Engineer: The target is KstR2, an HTH-type transcriptional repressor from Actinomycetes: MPATATGQRLLDSATEAFAAKGFHGTTTRDIATAAGVTPGAVYVHHSSKEELLYTISREGHERTLELVRASAAAATDPVEQIRTMVRDLVEWQAVNRTKSSVVNFELAALSDEHRREVLEFRRAVDAEFRAVVERGRQQGRFAVEDPALATLALLSLCIDVARWFQGGGRLGAAEIGRHHSTLALRMLGVDGA

The starting binder is a nanobody of 124 residues: ELQLVESGGGLVQAGGSLTVSCAASGRTSGIYFMGWSRQAPGKERELVAGIIPGVGIRYADSVKGRFTISRDNAKNTLYLQMNSLKPEDTAMYYCAALIRSKDLFEPGAGYEYWGQGTQVTVSG

Co-folded model of the target and the binder:
Amino acid sequence: MPATATGQRLLDSATEAFAAKGFHGTTTRDIATAAGVTPGAVYVHHSSKEELLYTISREGHERTLELVRASAAAATDPVEQIRTMVRDLVEWQAVNRTKSSVVNFELAALSDEHRREVLEFRRAVDAEFRAVVERGRQQGRFAVEDPALATLALLSLCIDVARWFQGGGRLGAAEIGRHHSTLALRMLGVDGA
Amino acid sequence: ELQLVESGGGLVQAGGSLTVSCAASGRTSGIYFMGWSRQAPGKERELVAGIIPGVGIRYADSVKGRFTISRDNAKNTLYLQMNSLKPEDTAMYYCAALIRSKDLFEPGAGYEYWGQGTQVTVSG
Repeated sequence: MPATATGQRLLDSATEAFAAKGFHGTTTRDIATAAGVTPGAVYVHHSSKEELLYTISREGHERTLELVRASAAAATDPVEQIRTMVRDLVEWQAVNRTKSSVVNFELAALSDEHRREVLEFRRAVDAEFRAVVERGRQQGRFAVEDPALATLALLSLCIDVARWFQGGGRLGAAEIGRHHSTLALRMLGVDGA
Repeated sequence: ELQLVESGGGLVQAGGSLTVSCAASGRTSGIYFMGWSRQAPGKERELVAGIIPGVGIRYADSVKGRFTISRDNAKNTLYLQMNSLKPEDTAMYYCAALIRSKDLFEPGAGYEYWGQGTQVTVSG
């Protein structure tokens, strides 16, 4: 079913609740109350609390993959591709911290089938980064022996921002994005990054 | 199948302005990225400007402050307004699009589409 105004309010309310209290600490009543509907209305839109989480998680992972692909397309030089991909991903994670925390860290609460599907999106993001790291290594731009492990380290750095970033602090989202992109290039052995 | 058709290229004096456009037709649902690339003779294709989902507009350093990208979603048309043109902006300008695919998990899948390009020539 296409999203409705009520359906979107439910997703937004569930996202806030899951981020604040975790999946298991959130009741369907919490979500309904925050969205301004009855608990019964939640089930009109979704079959379960887990189905709400799955909708949030799949959407978030799909948007992340799209962002990464578009960021990679914004440059052709592997060094600039990594700079853009890391900067944009980190900035997105920071700006959208509430949603990103749910998307990144509530996988264990998904059903086996839904988790398997979501993990395919994660593998695709890894593949996008790895392709650039590998091309840069082959061109002599990056100094890494194991592109797969380097990619895991970079992605871990990027997604963890959603765990600790707080708006209104010393650094804004754009600043963290630039910082992490510089750090990522240094990790890949790029001089002058 | 998605088709991208660029138009608006031509000859212009240095310091002048020109707008190129890219009309998307056919299978346009699922387009999540559109951008402009250019290729000068003997040079590699470079991305000039793109609209990054969730982040916003990115420009190549060589065109920042002079070029403006915009998109009319109702018409599925992408624009590039080029001001303060220089001879080094002379190139074939290509429109590119990325489309959501049911095969999202296939690395390097052919979900990228390009137009045939429009020539921009800056004299002087």

Where does it sit?

Analyst: Against a helical surface that mixes charged and nonpolar residues. Target A70 is surrounded by binder F33, I52, P53 and L98. Binder R58 forms salt bridges with target D88 and E91, and binder R100 with target E62 and E66, while CDR3 also reaches target E120 and F121. Numbering runs sequentially along each chain, with no antibody scheme. All structures and effects here come from computation rather than experiment.

Engineer: Take the starting binder as the baseline, to be replaced whenever a step improves on it. Which direction does binding move with R58F?

Analyst: Downward, in the prediction. R58, in CDR2, pairs with target D88 and E91, despite the like charge of target R87 nearby. Phenylalanine has no charge to offer those carboxylates, which probably accounts for the loss, though the variant cannot be placed reliably. R58 stays.

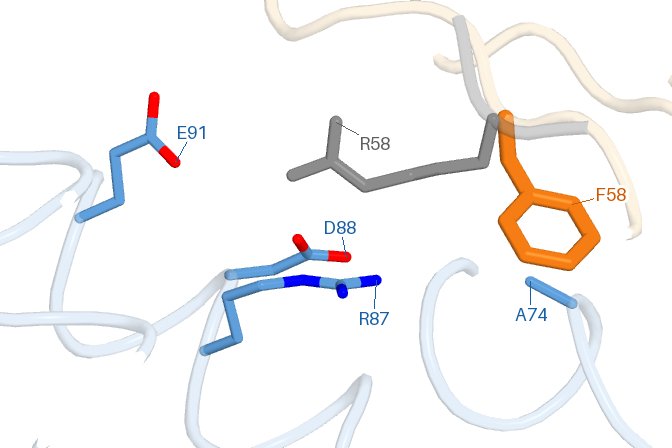
R58F laid onto the earlier pose near target R87, D88 and E91, with the old side chain gray, the new one orange and target residues blue. Only one of the repeated predictions is pictured each time, with dashes for its possible hydrogen bonds; the description keeps to bonds found in a majority of the models.

Engineer: Suppose F105G were present. Would this be a poorer binder?

Analyst: No, it is predicted to be a better one. F105, in CDR3, lies against target E120 and F121, whereas glycine only grazes target R69. Binder L104 picks up contact with target E120, and binder R100 loses its packing against target E66. Removing the ring may let the loop settle more comfortably, but the contacts alone don't explain the gain. F105G joins the baseline.

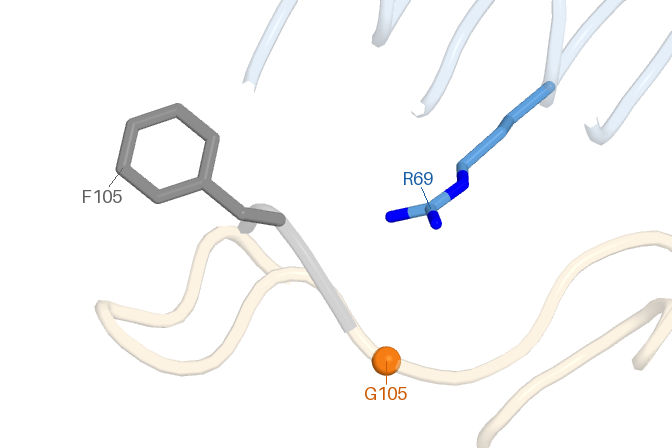
F105G beside target R69, with the old binder laid onto the new pose.

Engineer: Would Y32W help or hurt the interaction?

Analyst: It is expected to hurt, and badly. Y32, in CDR1, rests against target E66, and with tryptophan no dependable binding geometry emerges. Both residues are aromatic, so the trouble may be the wider ring system or the missing hydroxyl. The baseline keeps tyrosine.

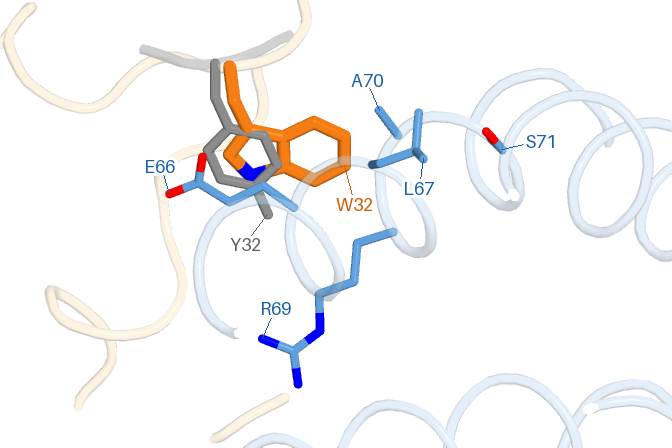
Y32W laid onto the earlier pose, with target E66, L67, R69, A70 and S71.

Engineer: I'm worried L98W might wreck binding. Should I be?

Analyst: Yes, binding is predicted to worsen sharply. L98, in CDR3, leans on target R69, whose long side chain offers nonpolar surface as well as charge. The variant's placement is uncertain, but a large, rigid indole plausibly crowds the helix. The mutation is dropped.

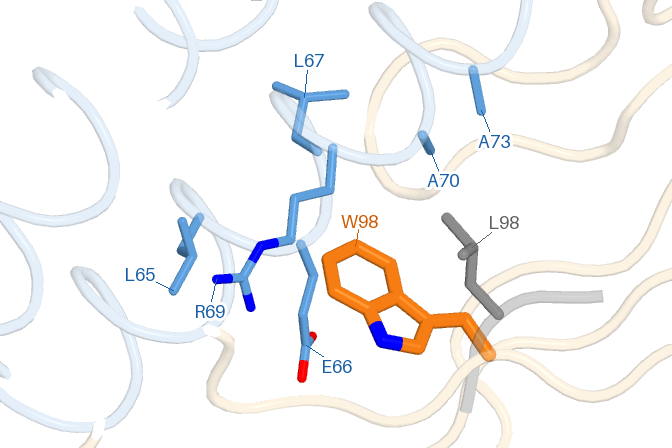
L98W with target L65, E66, L67, R69, A70 and A73.

Engineer: Does L98G lose or gain affinity relative to the baseline?

Analyst: It loses a great deal of predicted affinity. Glycine has no side chain to replace leucine's contact with target R69, and the complex is again poorly defined. Taken with tryptophan, this suggests a space that needs filling but has limited room. The baseline is unchanged.

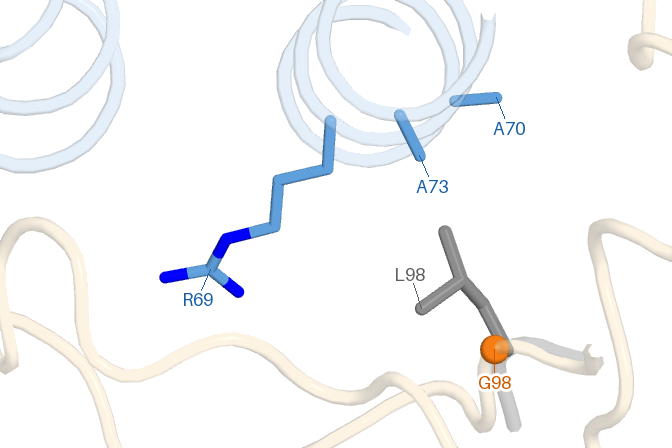
L98G with target R69, A70 and A73.

Engineer: Which way does binding move with I52F?

Analyst: Steeply downward, as modelled. I52, in CDR2, sits against target A70, and the phenylalanine variant finds no convincing position. Alanine's small side chain lets a partner come close to the helix, so I suspect the ring is the wrong shape for that close fit. I52 stays.

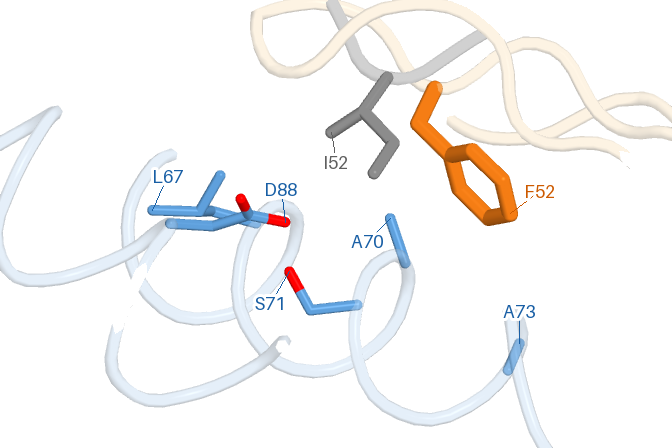
I52F with target L67, A70, S71, A73 and D88.

Engineer: Suppose F33L, L104D and P107Y were present together. Would binding be poorer?

Analyst: Yes, far poorer in the prediction. In the baseline, F33 of CDR1 touches target A70. In CDR3, L104 makes a backbone hydrogen bond to target R69 and lies against target E120 and F121, while P107 meets target A127 and E128. The new contacts cannot be trusted. Aspartate could repel target E120, tyrosine removes proline's restraint on the loop, and leucine gives up an aromatic face, but this step cannot separate those effects. None is kept.

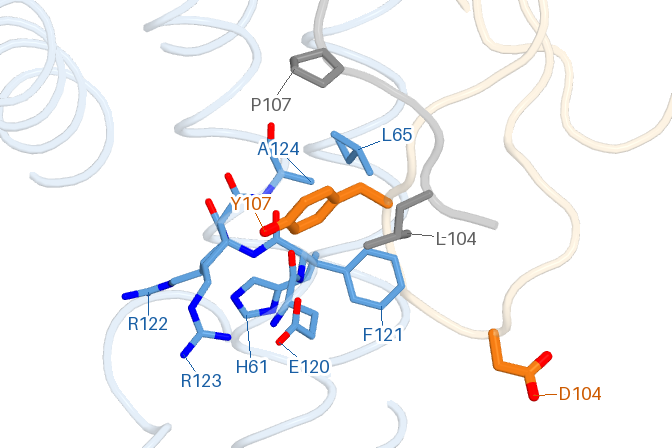
P107Y and L104D laid onto the earlier pose, with target residues including L65, E120, F121 and A124.

Engineer: Would E106Y help or hurt?

Analyst: Hurt, by a large computed margin. E106, in CDR3, only brushes target R69 and E128, and the variant has no well-defined placement. Such faint contacts don't explain the loss, although charge or loop shape might. E106 remains.

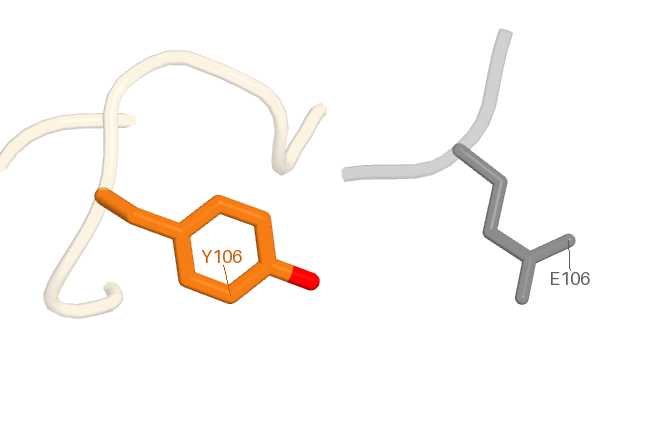
E106Y laid onto the earlier pose, with no target residue close enough to be drawn.

Engineer: Should I worry that I52A might wreck binding?

Analyst: Yes, predicted binding is much weaker. Alanine removes most of the side chain that meets target A70, and the binder's position becomes unclear. Since phenylalanine also fares badly, the position appears to need something close to isoleucine's size and shape. The baseline keeps I52.

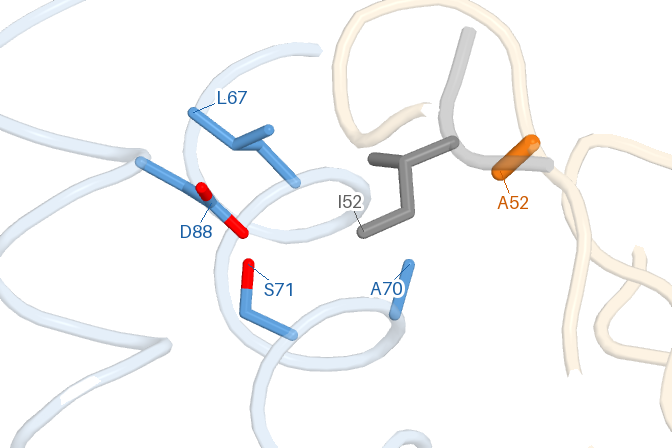
I52A with target L67, A70, S71 and D88.

Engineer: Does R58Q gain or lose affinity against the baseline?

Analyst: It is predicted to lose heavily. In this baseline R58 has a salt bridge to target D88, while the glutamine variant yields no reliable complex. Glutamine can form hydrogen bonds but is neutral. With both a polar and an aromatic replacement falling short, positive charge is the likely requirement, perhaps along with arginine's reach. R58 is retained.

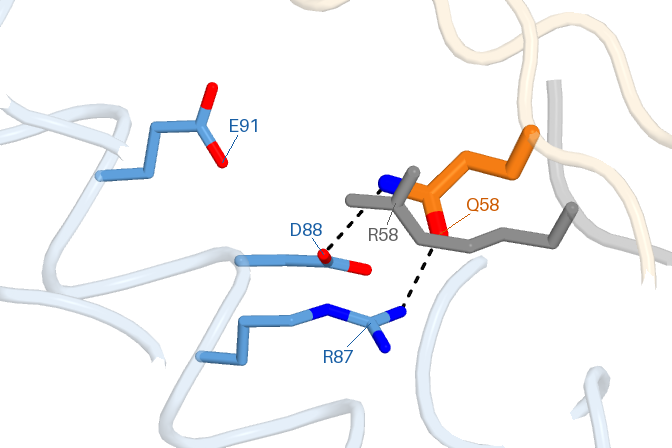
R58Q with target R87, D88 and E91.

Engineer: In which direction does L98M take binding?

Analyst: Upward, according to the prediction. Methionine keeps leucine's contact with target R69 and also reaches target A70. Elsewhere, binder P53 meets target E66, framework E44 hydrogen-bonds to target T76, and binder Y111 hydrogen-bonds to the backbone of target A74. A flexible, unbranched chain may fill the space glycine leaves empty without tryptophan's bulk. The baseline now carries L98M and F105G.

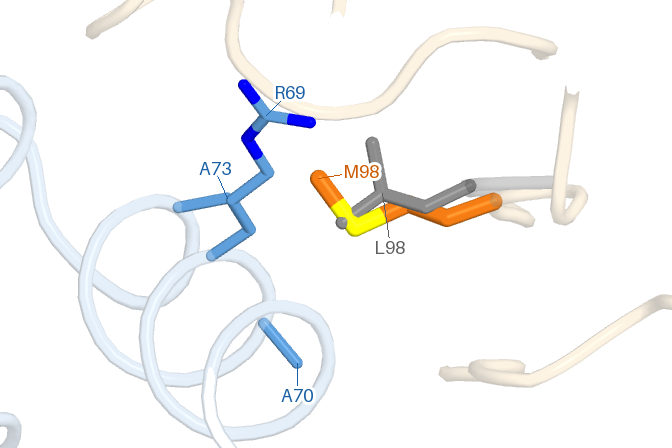
L98M with target R69, A70 and A73.

Engineer: Suppose P53N, G56M and G105F came in together. Would that make a poorer binder?

Analyst: No, a better one, as computed. In CDR2, P53 rests on target E66 and A70, whereas asparagine contacts target R63 and W92 and hydrogen-bonds to the R63 backbone, something proline's side chain cannot do. Binder G56 has no steady contact, but methionine there lies against target L67, D88, E91 and W92, where the leucine and tryptophan should suit a nonpolar chain. In CDR3, the restored F105 trades glycine's faint touch on target R69 for packing against target E120 and A124.

The surroundings shift too. Binder I52, R58 and M98 gain packing against target L67, D88 and A73, respectively. Binder E44 loses its hydrogen bond to target T76, and binder L47 and V55 lose contact with target A74 and D88, respectively. All three mutations enter the baseline, and this step credits none individually.

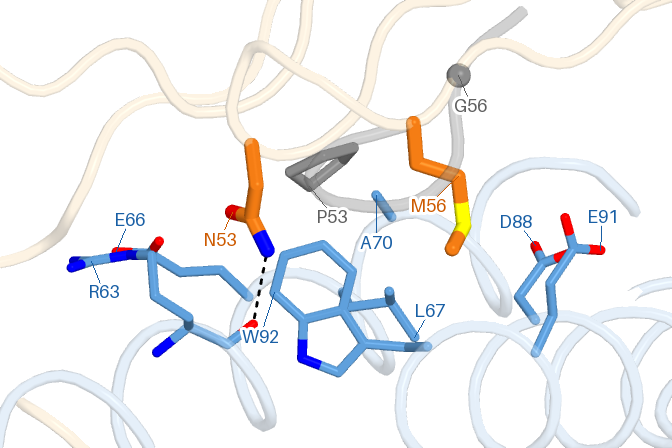
P53N and G56M with target residues including R63, L67, D88, E91 and W92.

Engineer: Would Y111W help or hurt the interaction?

Analyst: The prediction is that it hurts. Y111, in CDR3, now sits against target A73, and tryptophan does the same, so the larger ring finds no new partner. Binder K64 also comes near target R178. That meeting of positive charges may contribute, though the cause is unclear. Y111 stays.

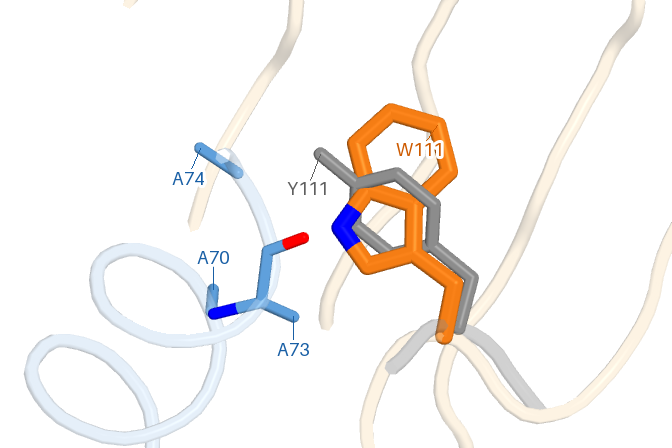
Y111W with target A70, A73 and A74.

Engineer: I'm concerned G110M could ruin binding. Is that justified?

Analyst: Yes, modelled binding falls a long way. G110, in CDR3, makes only glancing contact with target A73, and the variant cannot be positioned with any certainty. There may be no room for a side chain, or the loop may need backbone angles that glycine adopts most easily. The mutation is left out.

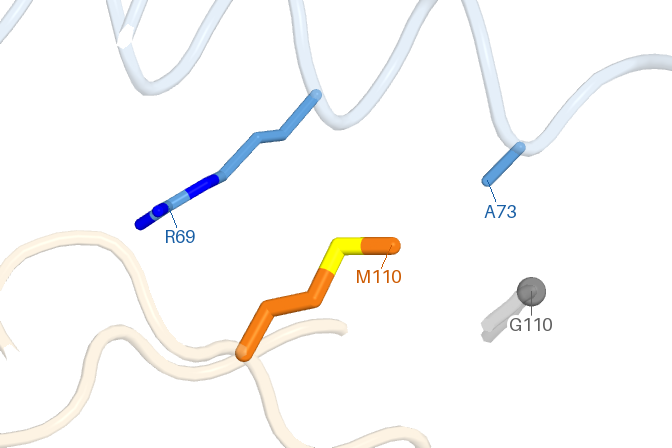
G110M laid onto the earlier pose, with target R69 and A73.

Engineer: On the present baseline, does F105G lose or gain affinity?

Analyst: It gains predicted affinity. The ring's contacts with target E120 and A124 give way to a light touch on target R69. Meanwhile binder P107 settles against target A127 and E128, and framework L47 regains target A74. Glycine comes out ahead in both backgrounds, so the ring seems to cost more in the loop's overall fit than its own contacts repay. This also implies that the earlier combined gain comes from P53N, G56M or both. F105G is kept.

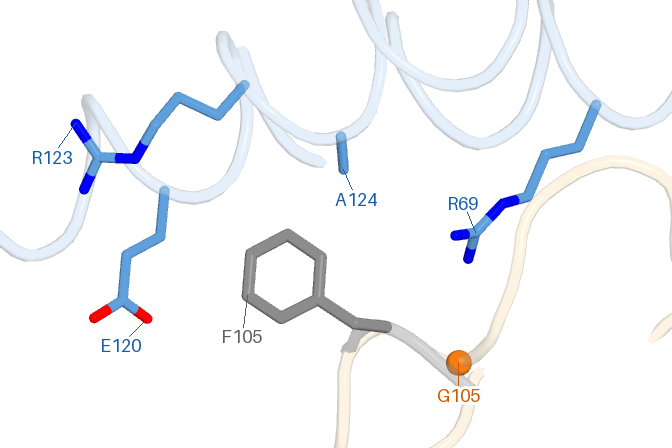
F105G with target R69, E120, R123 and A124.

Engineer: Which design is best overall?

Analyst: The one carrying P53N, G56M, L98M and F105G. It is predicted to bind far better than the start, and its interface is modelled with confidence. Its sequence is: ELQLVESGGGLVQAGGSLTVSCAASGRTSGIYFMGWSRQAPGKERELVAGIINGVMIRYADSVKGRFTISRDNAKNTLYLQMNSLKPEDTAMYYCAAMIRSKDLGEPGAGYEYWGQGTQVTVSG

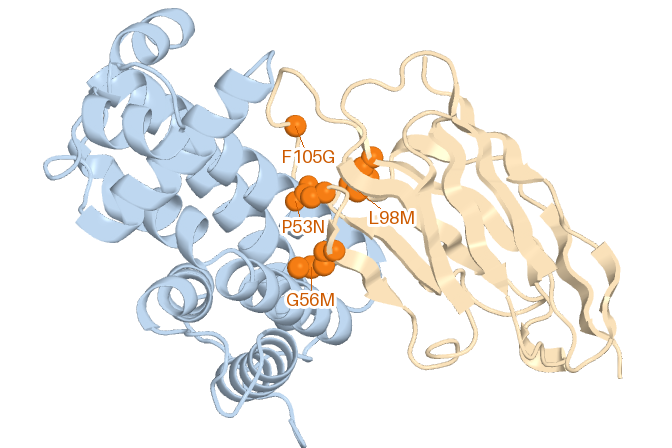
The whole final complex, with the target pale blue, the binder pale orange and the side chains that differ from the start as orange spheres.

Engineer: What does this target want from a binder?

Analyst: The predictions favor medium-sized nonpolar side chains against target L67, R69 and A70, with isoleucine at binder position 52 and methionine at 98. They favor arginine at 58, facing target D88 and E91, and binder N53 and M56, judged only as a pair, around target R63 and W92. Tyrosine is preferred to tryptophan at binder positions 32 and 111.

In CDR3, they favor glycine at 105 and 110 and glutamate at 106, although these hardly meet the target. Their neighbors make the contacts: R100 pairs with target E62 and E66, L104 covers target E120 and F121, P107 lies on target A127, E128 and A131, and the G108 backbone hydrogen-bonds to target E128. No step isolates what any of those neighbors contributes.

The predictions argue against large aromatics or very small residues at binder positions 52 and 98, against a neutral residue at 58, and against combining F33L, L104D and P107Y. They also disfavor phenylalanine at 105, even though it touches the target more than glycine does.